Q: A helical phenylalanine, with another on the loop just before it, marks this site on acyl-CoA-binding protein. What should I know about this pair of sequences?

Target: MSDQSAFERARAESQSLPSKPDNMTLLKLYSLYKQGSEGDVTAERPGGFDFVGAAKYDAWAALKGKPQAEAQGEYVALVEQLKGG

Starting nanobody: QVQLVETGGGSVQAGDSLTLSCAASERILSFLGIGWYRQVPGKEREPVAALSFLDDLINYADSVEGRFTISRDNAKNTMYLRMSSLKPEDTAVYYCAALLLASFFGDDLYWGQGTQVTVSS

Structure prediction before any mutation:
């Protein structure tokens, strides 16, 4: 099974975790998914009243330079950890 | 299961001040941010003030800048909106909000029940 299949499966599984992760873990899941699927962030940081979007941007931007394959592997590992509770 | 309860609404005259309170069922420091929104019947709910806990930045809508102040008391688990120099156009239902991620792909605002503010000319 390809690494891309494991990544896609982990994304689907992240929507049915046994309990809701805390906000920092959710930001980590978001950032690893975006880095794994799109690479380094290229959009502008959101402003105004979109400060959840700003938090998401900052978490993703912190991963600049991380190879997509590495981010995908870390994402899968984190989802597997969260599935175990 | 965040529960938010607004108090402090009421009827006042133009030029008056009013302070709204919002008590939270969880520690407000566990949120990504807190905010106040308002809604006039027939219009969309609009942001009034927001405080980000990630960088402590505050944003105000242009229409309230210089007149309204968002604040918090972490020990009392309560956030506030101090409204001064109130105008009839400030008449609305005011909602407090807790800003959280709903999932890693989505975000969510948890809302209070709302409190009416009516400003007479």
């Amino acid at each position: 099974m390809s690494d891309q299949s494991a990544f896609e499966r982990a994304r689907a599984e992240s929507q049915s975790l046994p309990s809701k992760p805390d906000n920092m873990t959710l930001l980590k899941l978001y950032s690893l998914y975006k880095q794994g699927s799109e690479g380094d962030v290229t959009a502008e940081r959101p402003g105004g009243f979109d400060f959840v979007g700003a938090a998401k941007y900052d978490a993703w931007a912190a991963l600049k330079g991380k190879p997509q394959a590495e981010a995908q592997g870390e994402y899968v590992a984190l989802v597997e950890q969260l599935k175990g509770g | 299961q965040v529960q938010l309860v607004e108090t402090g609404g009421g009827s006042v005259q133009a030029g008056d001040s009013l302070t709204l309170s919002c008590a939270a069922s969880e520690r407000i420091l566990s949120f990504l941010g807190i905010g106040w929104y308002r809604q006039v019947p027939g219009k969309e709910r609009e942001p009034v003030a927001a405080l980000s806990f990630l960088d402590d930045l505050i944003n105000y809508a242009d229409s309230v800048e210089g007149r309204f102040t968002i604040s918090r008391d972490n020990a009392k688990n309560t956030m506030y909106l101090r409204m001064s120099s109130l105008k009839p156009e400030d008449t609305a239902v005011y909602y407090c909000a807790a800003l959280l991620l709903a999932s890693f792909f989505g975000d969510d605002l948890y809302w209070g029940q709302g409190t009416q503010v009516t400003v007479s000319s």

A: Every structure and verdict here comes from prediction, with no assay behind it. Numbering runs sequentially along each chain, not by an antibody scheme. Swaps are always in the binder, and each mutant is compared with the working design, the best so far.

Q: Leucine 32 packs against target Asn23 and Val52, leucine 54 grazes Ala55, and phenylalanine 104 meets Ser14, Leu26 and Leu29. Does taking them to methionine, isoleucine and serine, respectively, help or harm?

A: It helps, by prediction, and this becomes the working design. Met32 adds target Leu27 and Ile54 settles against Ala55, perhaps outweighing the contacts lost at 104.

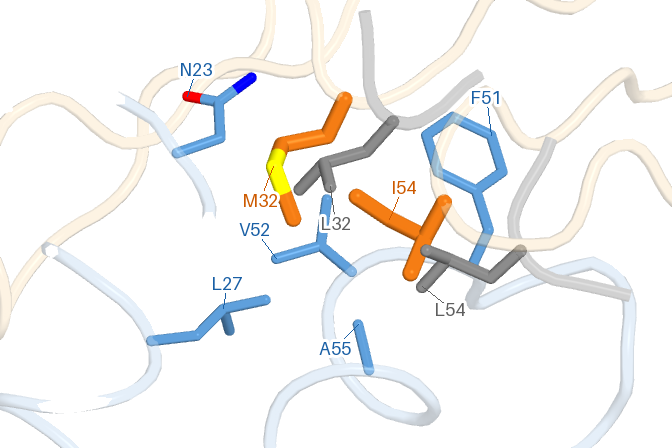
Leucine 32 to methionine and leucine 54 to isoleucine near target Leu27 and Ala55, with old side chains gray, new ones orange and target residues blue. Each close-up shows one of several predicted models, with close polar atoms joined by dashes; some don't hold up in repeat predictions, and the text doesn't count them.

Q: Next come serine 30 to threonine, phenylalanine 31 to leucine, leucine 101 to histidine and aspartate 107 to isoleucine. Do they weaken binding?

A: The first two skim target Asn23, Leu101 packs on Leu26, Leu27 and Lys56, and Asp107 pairs with Lys56. Predicted binding weakens greatly, and no reliable pose emerges. Putting polar histidine against two leucines may contribute.

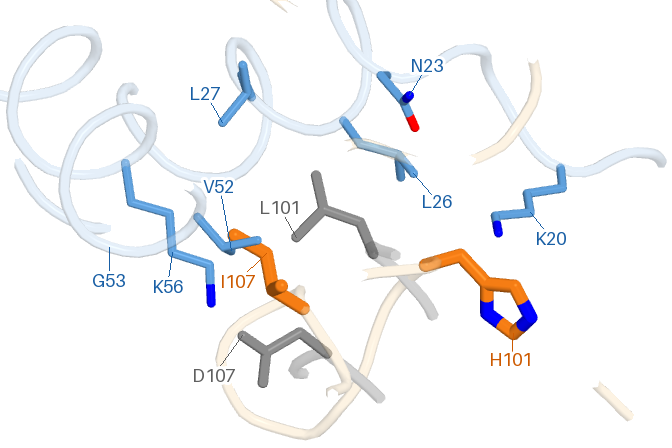
Leucine 101 to histidine and aspartate 107 to isoleucine, overlaid on the earlier pose near target Leu26, Leu27 and Lys56.

Q: How does a mutant with leucine 57 to alanine, isoleucine 58 to threonine, serine 103 to proline and leucine 109 to arginine compare?

A: Only Ser103 touches the target, lightly, at Leu26. The mutant is predicted to outperform the working design and replaces it. Pro103 packs on target Lys20 and its backbone hydrogen-bonds to Arg11, while Ile54 gains Met24 and Leu27. Proline may brace the CDR3 loop.

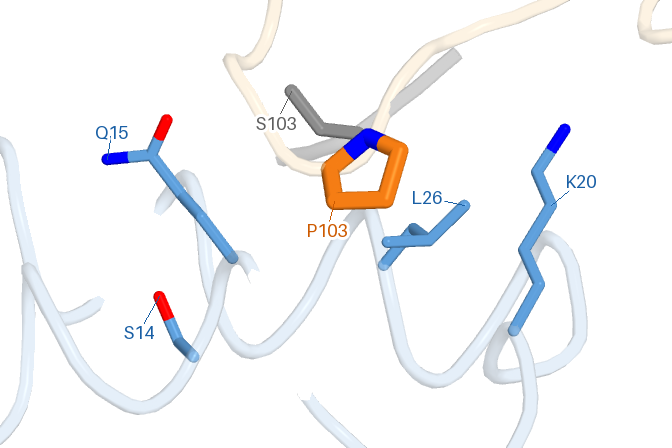
Serine 103 to proline near target Lys20 and Leu26.

Q: Is binding tighter or looser with leucine 99 to tyrosine, leucine 101 to proline, serine 104 to isoleucine and phenylalanine 105 to methionine?

A: Leu99 rests on target Phe51 and Val52. The backbones of Leu101 and Ser104 bond to Lys20 and Arg11, respectively, and Phe105 nestles among Arg11, Leu29, Tyr30 and Tyr33. Binding is modelled as far looser, without a dependable pose, possibly because much of CDR3's grip changes at once.

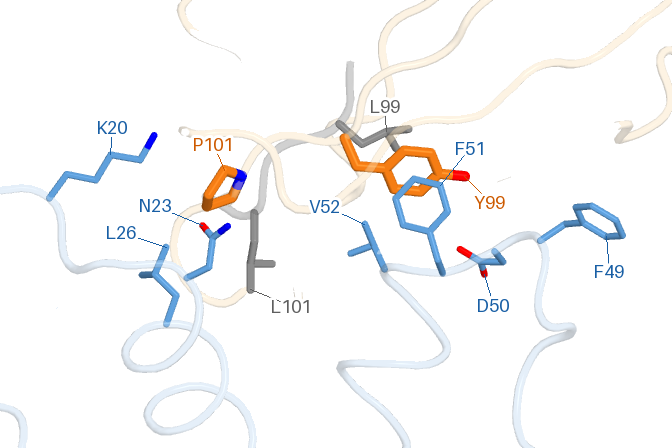
Leucine 101 to proline and leucine 99 to tyrosine near target Lys20, Leu26 and Phe51.

Q: Any benefit from leucine 29 to serine and glycine 33 to serine, which brush target Asn23 and Phe51, respectively?

A: Yes, a predicted benefit, and both are kept. The serines also touch only lightly. Ala57 gains target Phe51 while Leu99 loses it, so the contacts offer no clear explanation.

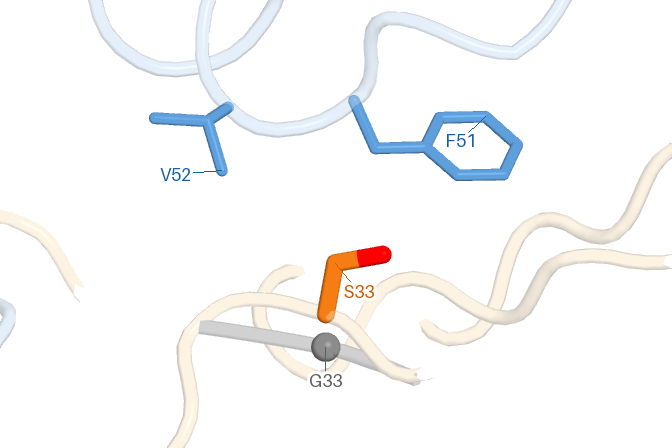
Glycine 33 to serine beside target Phe51 and Val52.

Q: Is affinity expected to rise with methionine 32 to leucine, leucine 51 to phenylalanine and leucine 101 to aspartate?

A: Met32 spans target Asn23, Leu27 and Val52, Leu51 grazes Phe51, and Leu101 still covers Leu26 and Leu27. A large decrease is expected, with no trustworthy pose. Burying a charge against those leucines is probably costly.

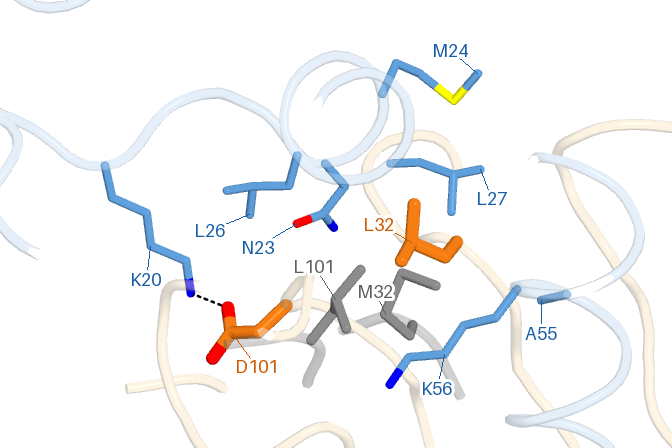
Leucine 101 to aspartate and methionine 32 to leucine near target Leu26 and Leu27.

Q: Do serine 52 to lysine, alanine 102 to serine and serine 104 to tryptophan help or harm?

A: The originals meet target Phe51, Leu26 (faintly) and Arg11, respectively. The swaps harm predicted binding badly. Trp104 reaches target Arg11, Ser14 and Gln15 but lacks the backbone bond, and Phe31 loses its bond to Asn23. Added bulk may shift the binder.

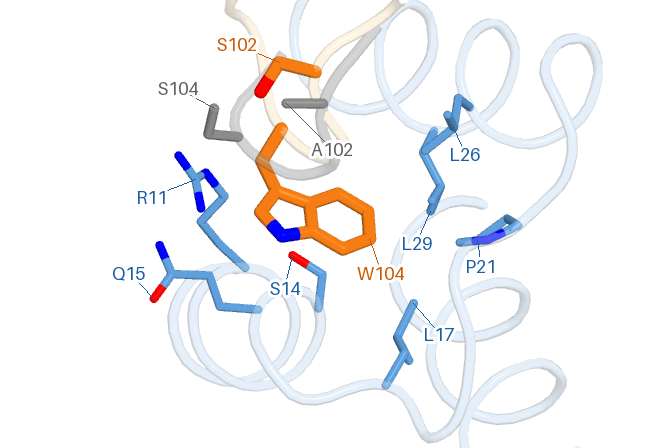
Serine 104 to tryptophan and alanine 102 to serine near target Arg11, Ser14 and Gln15.

Q: Take phenylalanine 31 to lysine, asparagine 59 to serine, leucine 99 to tryptophan and leucine 100 to asparagine. Does binding weaken?

A: Phe31 and Asn59 hydrogen-bond to target Asn23 and Gly48, respectively, Leu99 meets Val52, and Leu100 skims Lys20. Predicted binding drops sharply. Asn100 bonds to target Lys20, but the Gly48 bond and Met32's packing vanish, probably the greater loss.

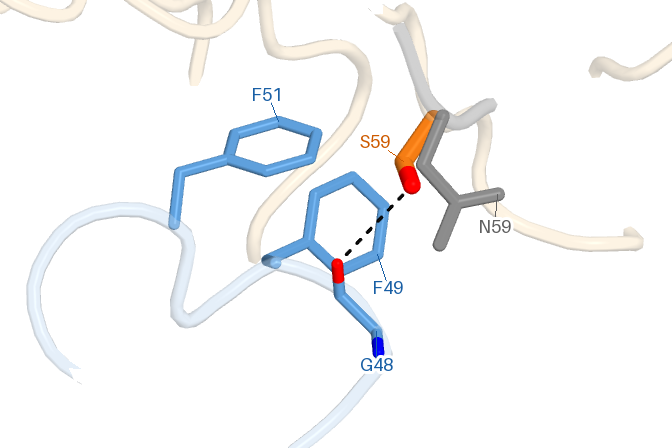
Asparagine 59 to serine near target Gly48, Phe49 and Phe51.

Q: How do serine 52 to leucine, leucine 100 to isoleucine and serine 104 to valine compare, given the originals' contacts with target Phe51, Lys20 and Arg11?

A: They fall far short in the prediction. Val104 loses the bond to target Arg11 and meets Tyr33, while Phe105 loses Tyr33 and Leu29. Valine may be crowding its neighbor.

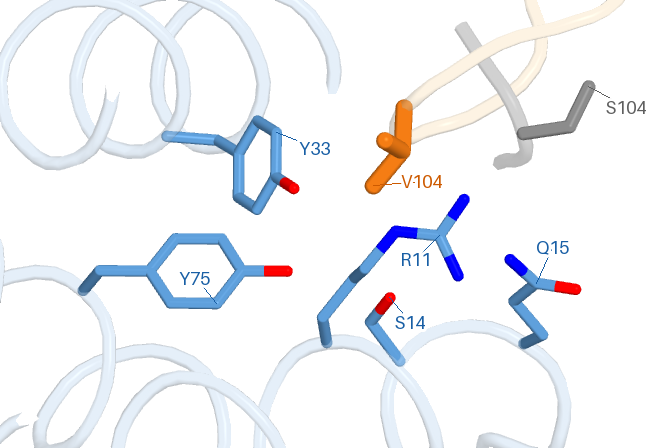
Serine 104 to valine near target Arg11 and Tyr33.

Q: Tighter or looser with serine 29 to glycine, leucine 100 to isoleucine, phenylalanine 105 to leucine and aspartate 107 to glutamate?

A: The first two graze target Asn23 and Lys20, Phe105 lies against Tyr30 and Tyr33, and Asp107 touches Val52 near Asp50. Looser, as modelled. Glu107 pairs with target Lys56, while Leu105 keeps the same packing partners but loses a backbone bond to Lys56. Leucine may fill that spot less well.

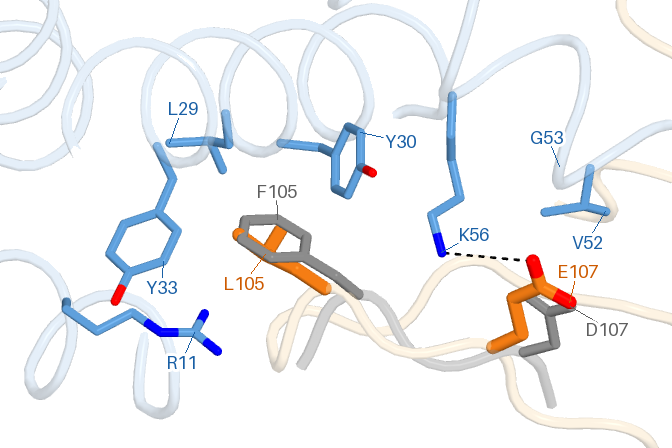
Phenylalanine 105 to leucine and aspartate 107 to glutamate near target Tyr30, Tyr33 and Lys56.

Q: Any benefit from methionine 32 to glutamine, serine 52 to leucine and aspartate 107 to methionine?

A: Met32 covers target Asn23, Leu27 and Val52, Ser52 meets Phe51, and Asp107 touches Val52. The set is a major predicted liability. Gln32 keeps only target Asn23, and Leu52 trades Phe51 for Ala55. Glutamine seems too polar for that greasy patch.

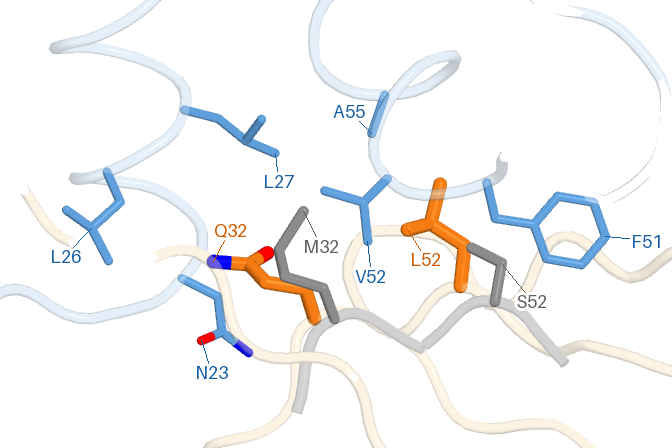
Methionine 32 to glutamine and serine 52 to leucine near target Leu27, Phe51 and Ala55.

Q: Should affinity increase with leucine 101 to phenylalanine, proline 103 to valine, serine 104 to tyrosine and phenylalanine 105 to tyrosine?

A: This stretch holds target Lys20, Arg11 and the surface from Leu26 to Tyr33. A steep decrease is expected. Its backbone bonds disappear, and Tyr105 ends up by target Lys20, suggesting the enlarged loop no longer fits.

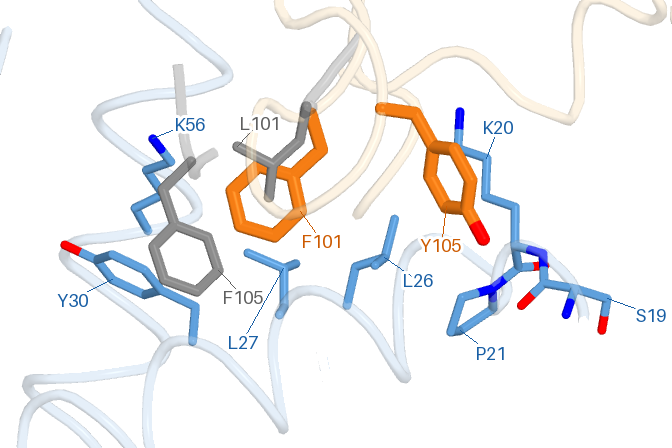
Phenylalanine 105 to tyrosine and leucine 101 to phenylalanine near target Lys20 and Tyr30, with the old binder laid onto the new pose.

Q: Do leucine 99 to aspartate, leucine 100 to glutamate, alanine 102 to leucine and aspartate 108 to lysine help or harm?

A: Leu99 meets target Val52, the next two graze Lys20 and Leu26, and Asp108 has no lasting contact. They help in the model and join the working design. Glu100 forms a salt bridge with target Lys20, a plausible source of the gain.

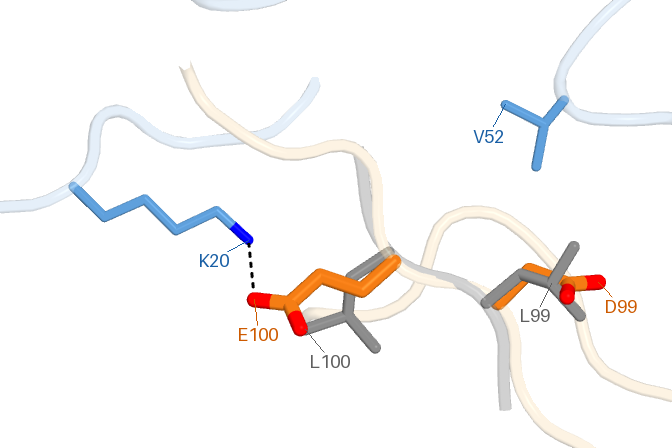
Leucine 99 to aspartate and leucine 100 to glutamate beside target Val52 and Lys20.

Q: Do methionine 32 to tryptophan, proline 103 to tryptophan and aspartate 107 to asparagine weaken binding?

A: Their current partners include target Leu27, Lys20 and Lys56, respectively. Yes, predicted binding suffers greatly. Both tryptophans touch more of the target, but Ile54 leaves Met24 and Leu27, and the Lys56 salt bridge becomes a hydrogen bond. The rings may wedge the surfaces apart.

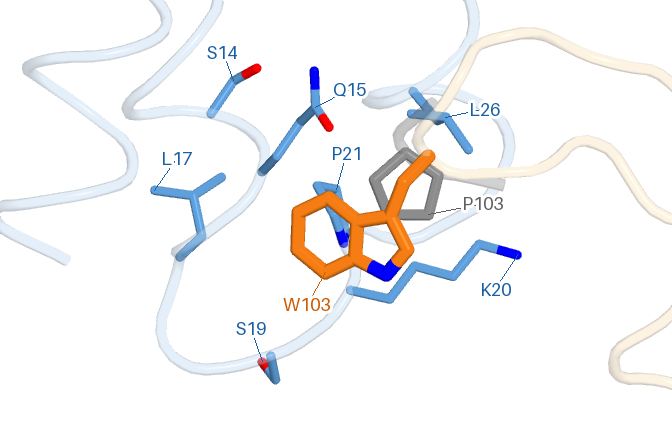
Proline 103 to tryptophan near target Ser14, Leu17, Lys20 and Pro21.

Q: Serine 29 skims target Asn23, serine 52 meets Phe51, and aspartate 99 meets Val52. How do asparagine, asparagine and threonine compare there?

A: They fall short in predicted affinity. Those contacts persist, but Ala57 loses target Phe51 and Asp107 its salt bridge. Position 52 may have little spare room.

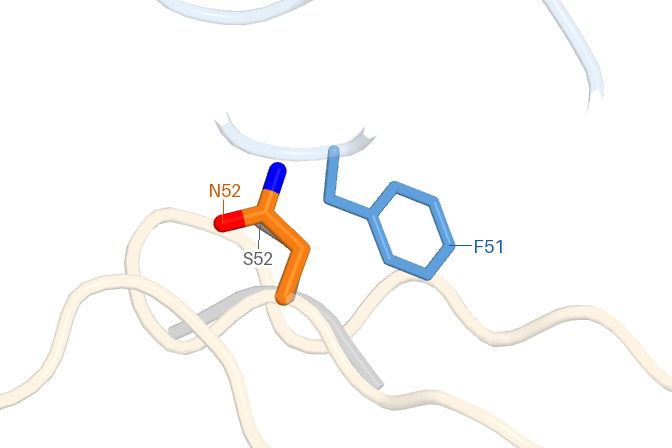
Serine 52 to asparagine beside target Phe51.

Q: Tighter or looser with serine 30 to threonine, serine 52 to asparagine and aspartate 107 to phenylalanine?

A: Ser30's backbone bonds to target Asn23, Ser52 meets Phe51, and Asp107 pairs with Lys56. Looser, by prediction. The salt bridge goes and Leu101 loses target Lys56. Ala57 again leaves Phe51, consistent with crowding at 52.

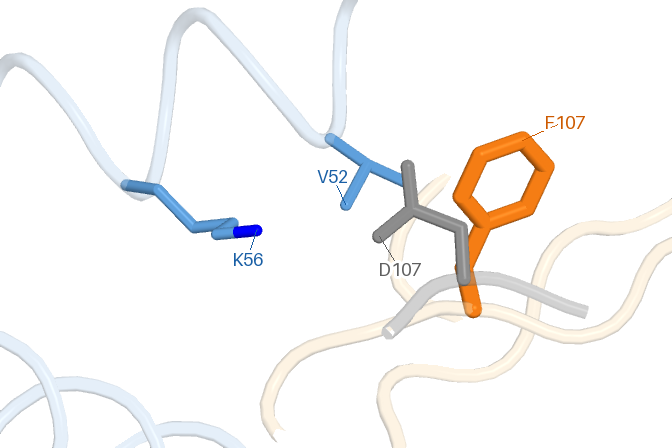
Aspartate 107 to phenylalanine near target Val52 and Lys56.

Q: Any benefit from aspartate 55 to asparagine, glycine 106 to glutamate and aspartate 107 to proline?

A: Only Asp107 makes steady contact, pairing with target Lys56 but lying near the like-charged Asp50. Yes, a predicted benefit, so all are kept. Pro107 merely brushes target Val52 and Lys56, and the others stay clear. Removing the charge alone seems insufficient, since other neutral replacements accompanied losses; proline may also stiffen the loop.

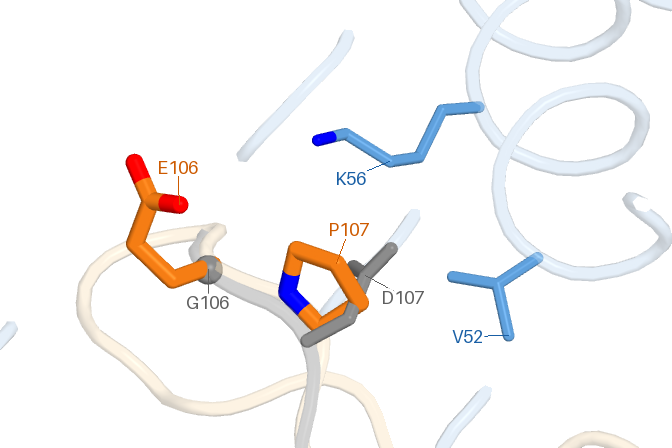
Aspartate 107 to proline and glycine 106 to glutamate near target Val52 and Lys56.

Q: Which design is best overall?

A: That last mutant, predicted to bind far better than the start: QVQLVETGGGSVQAGDSLTLSCAASERISSFMSIGWYRQVPGKEREPVAALSFINDATNYADSVEGRFTISRDNAKNTMYLRMSSLKPEDTAVYYCAADELLPSFEPKRYWGQGTQVTVSS

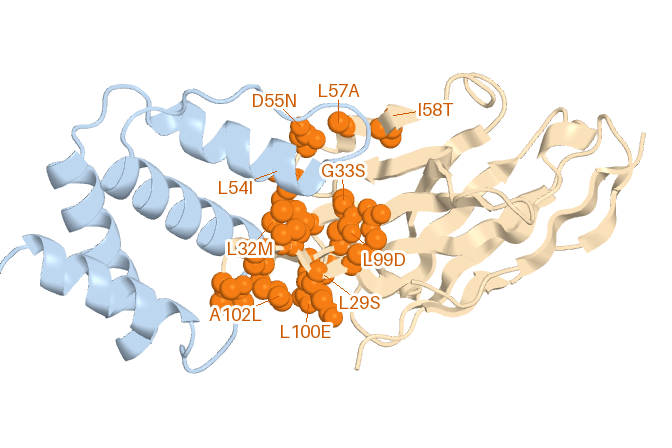
The final complex, with the target pale blue, the binder pale orange and side chains that differ from the start as orange spheres.

Q: What does this target want from a binder?

A: Swaps came in groups, so single preferences are inferences. The predictions favor Leu101 and Phe105 as hydrophobic anchors, with Phe105 against target Leu29, Tyr30 and Tyr33. They favor flexible Met32 and aliphatic Ile54 around target Leu27, and small residues at 33, 52 and 57 around target Phe51. Polar support comes from Glu100 pairing with target Lys20, Asn59 bonding to Gly48, and the backbones of Pro103 and Ser104 bonding to Arg11. Proline also appears to suit 107.

They disfavor enlarging Ser52 or Ser104, replacing Leu101 or Phe105, and adding large aromatics merely to touch more of the target.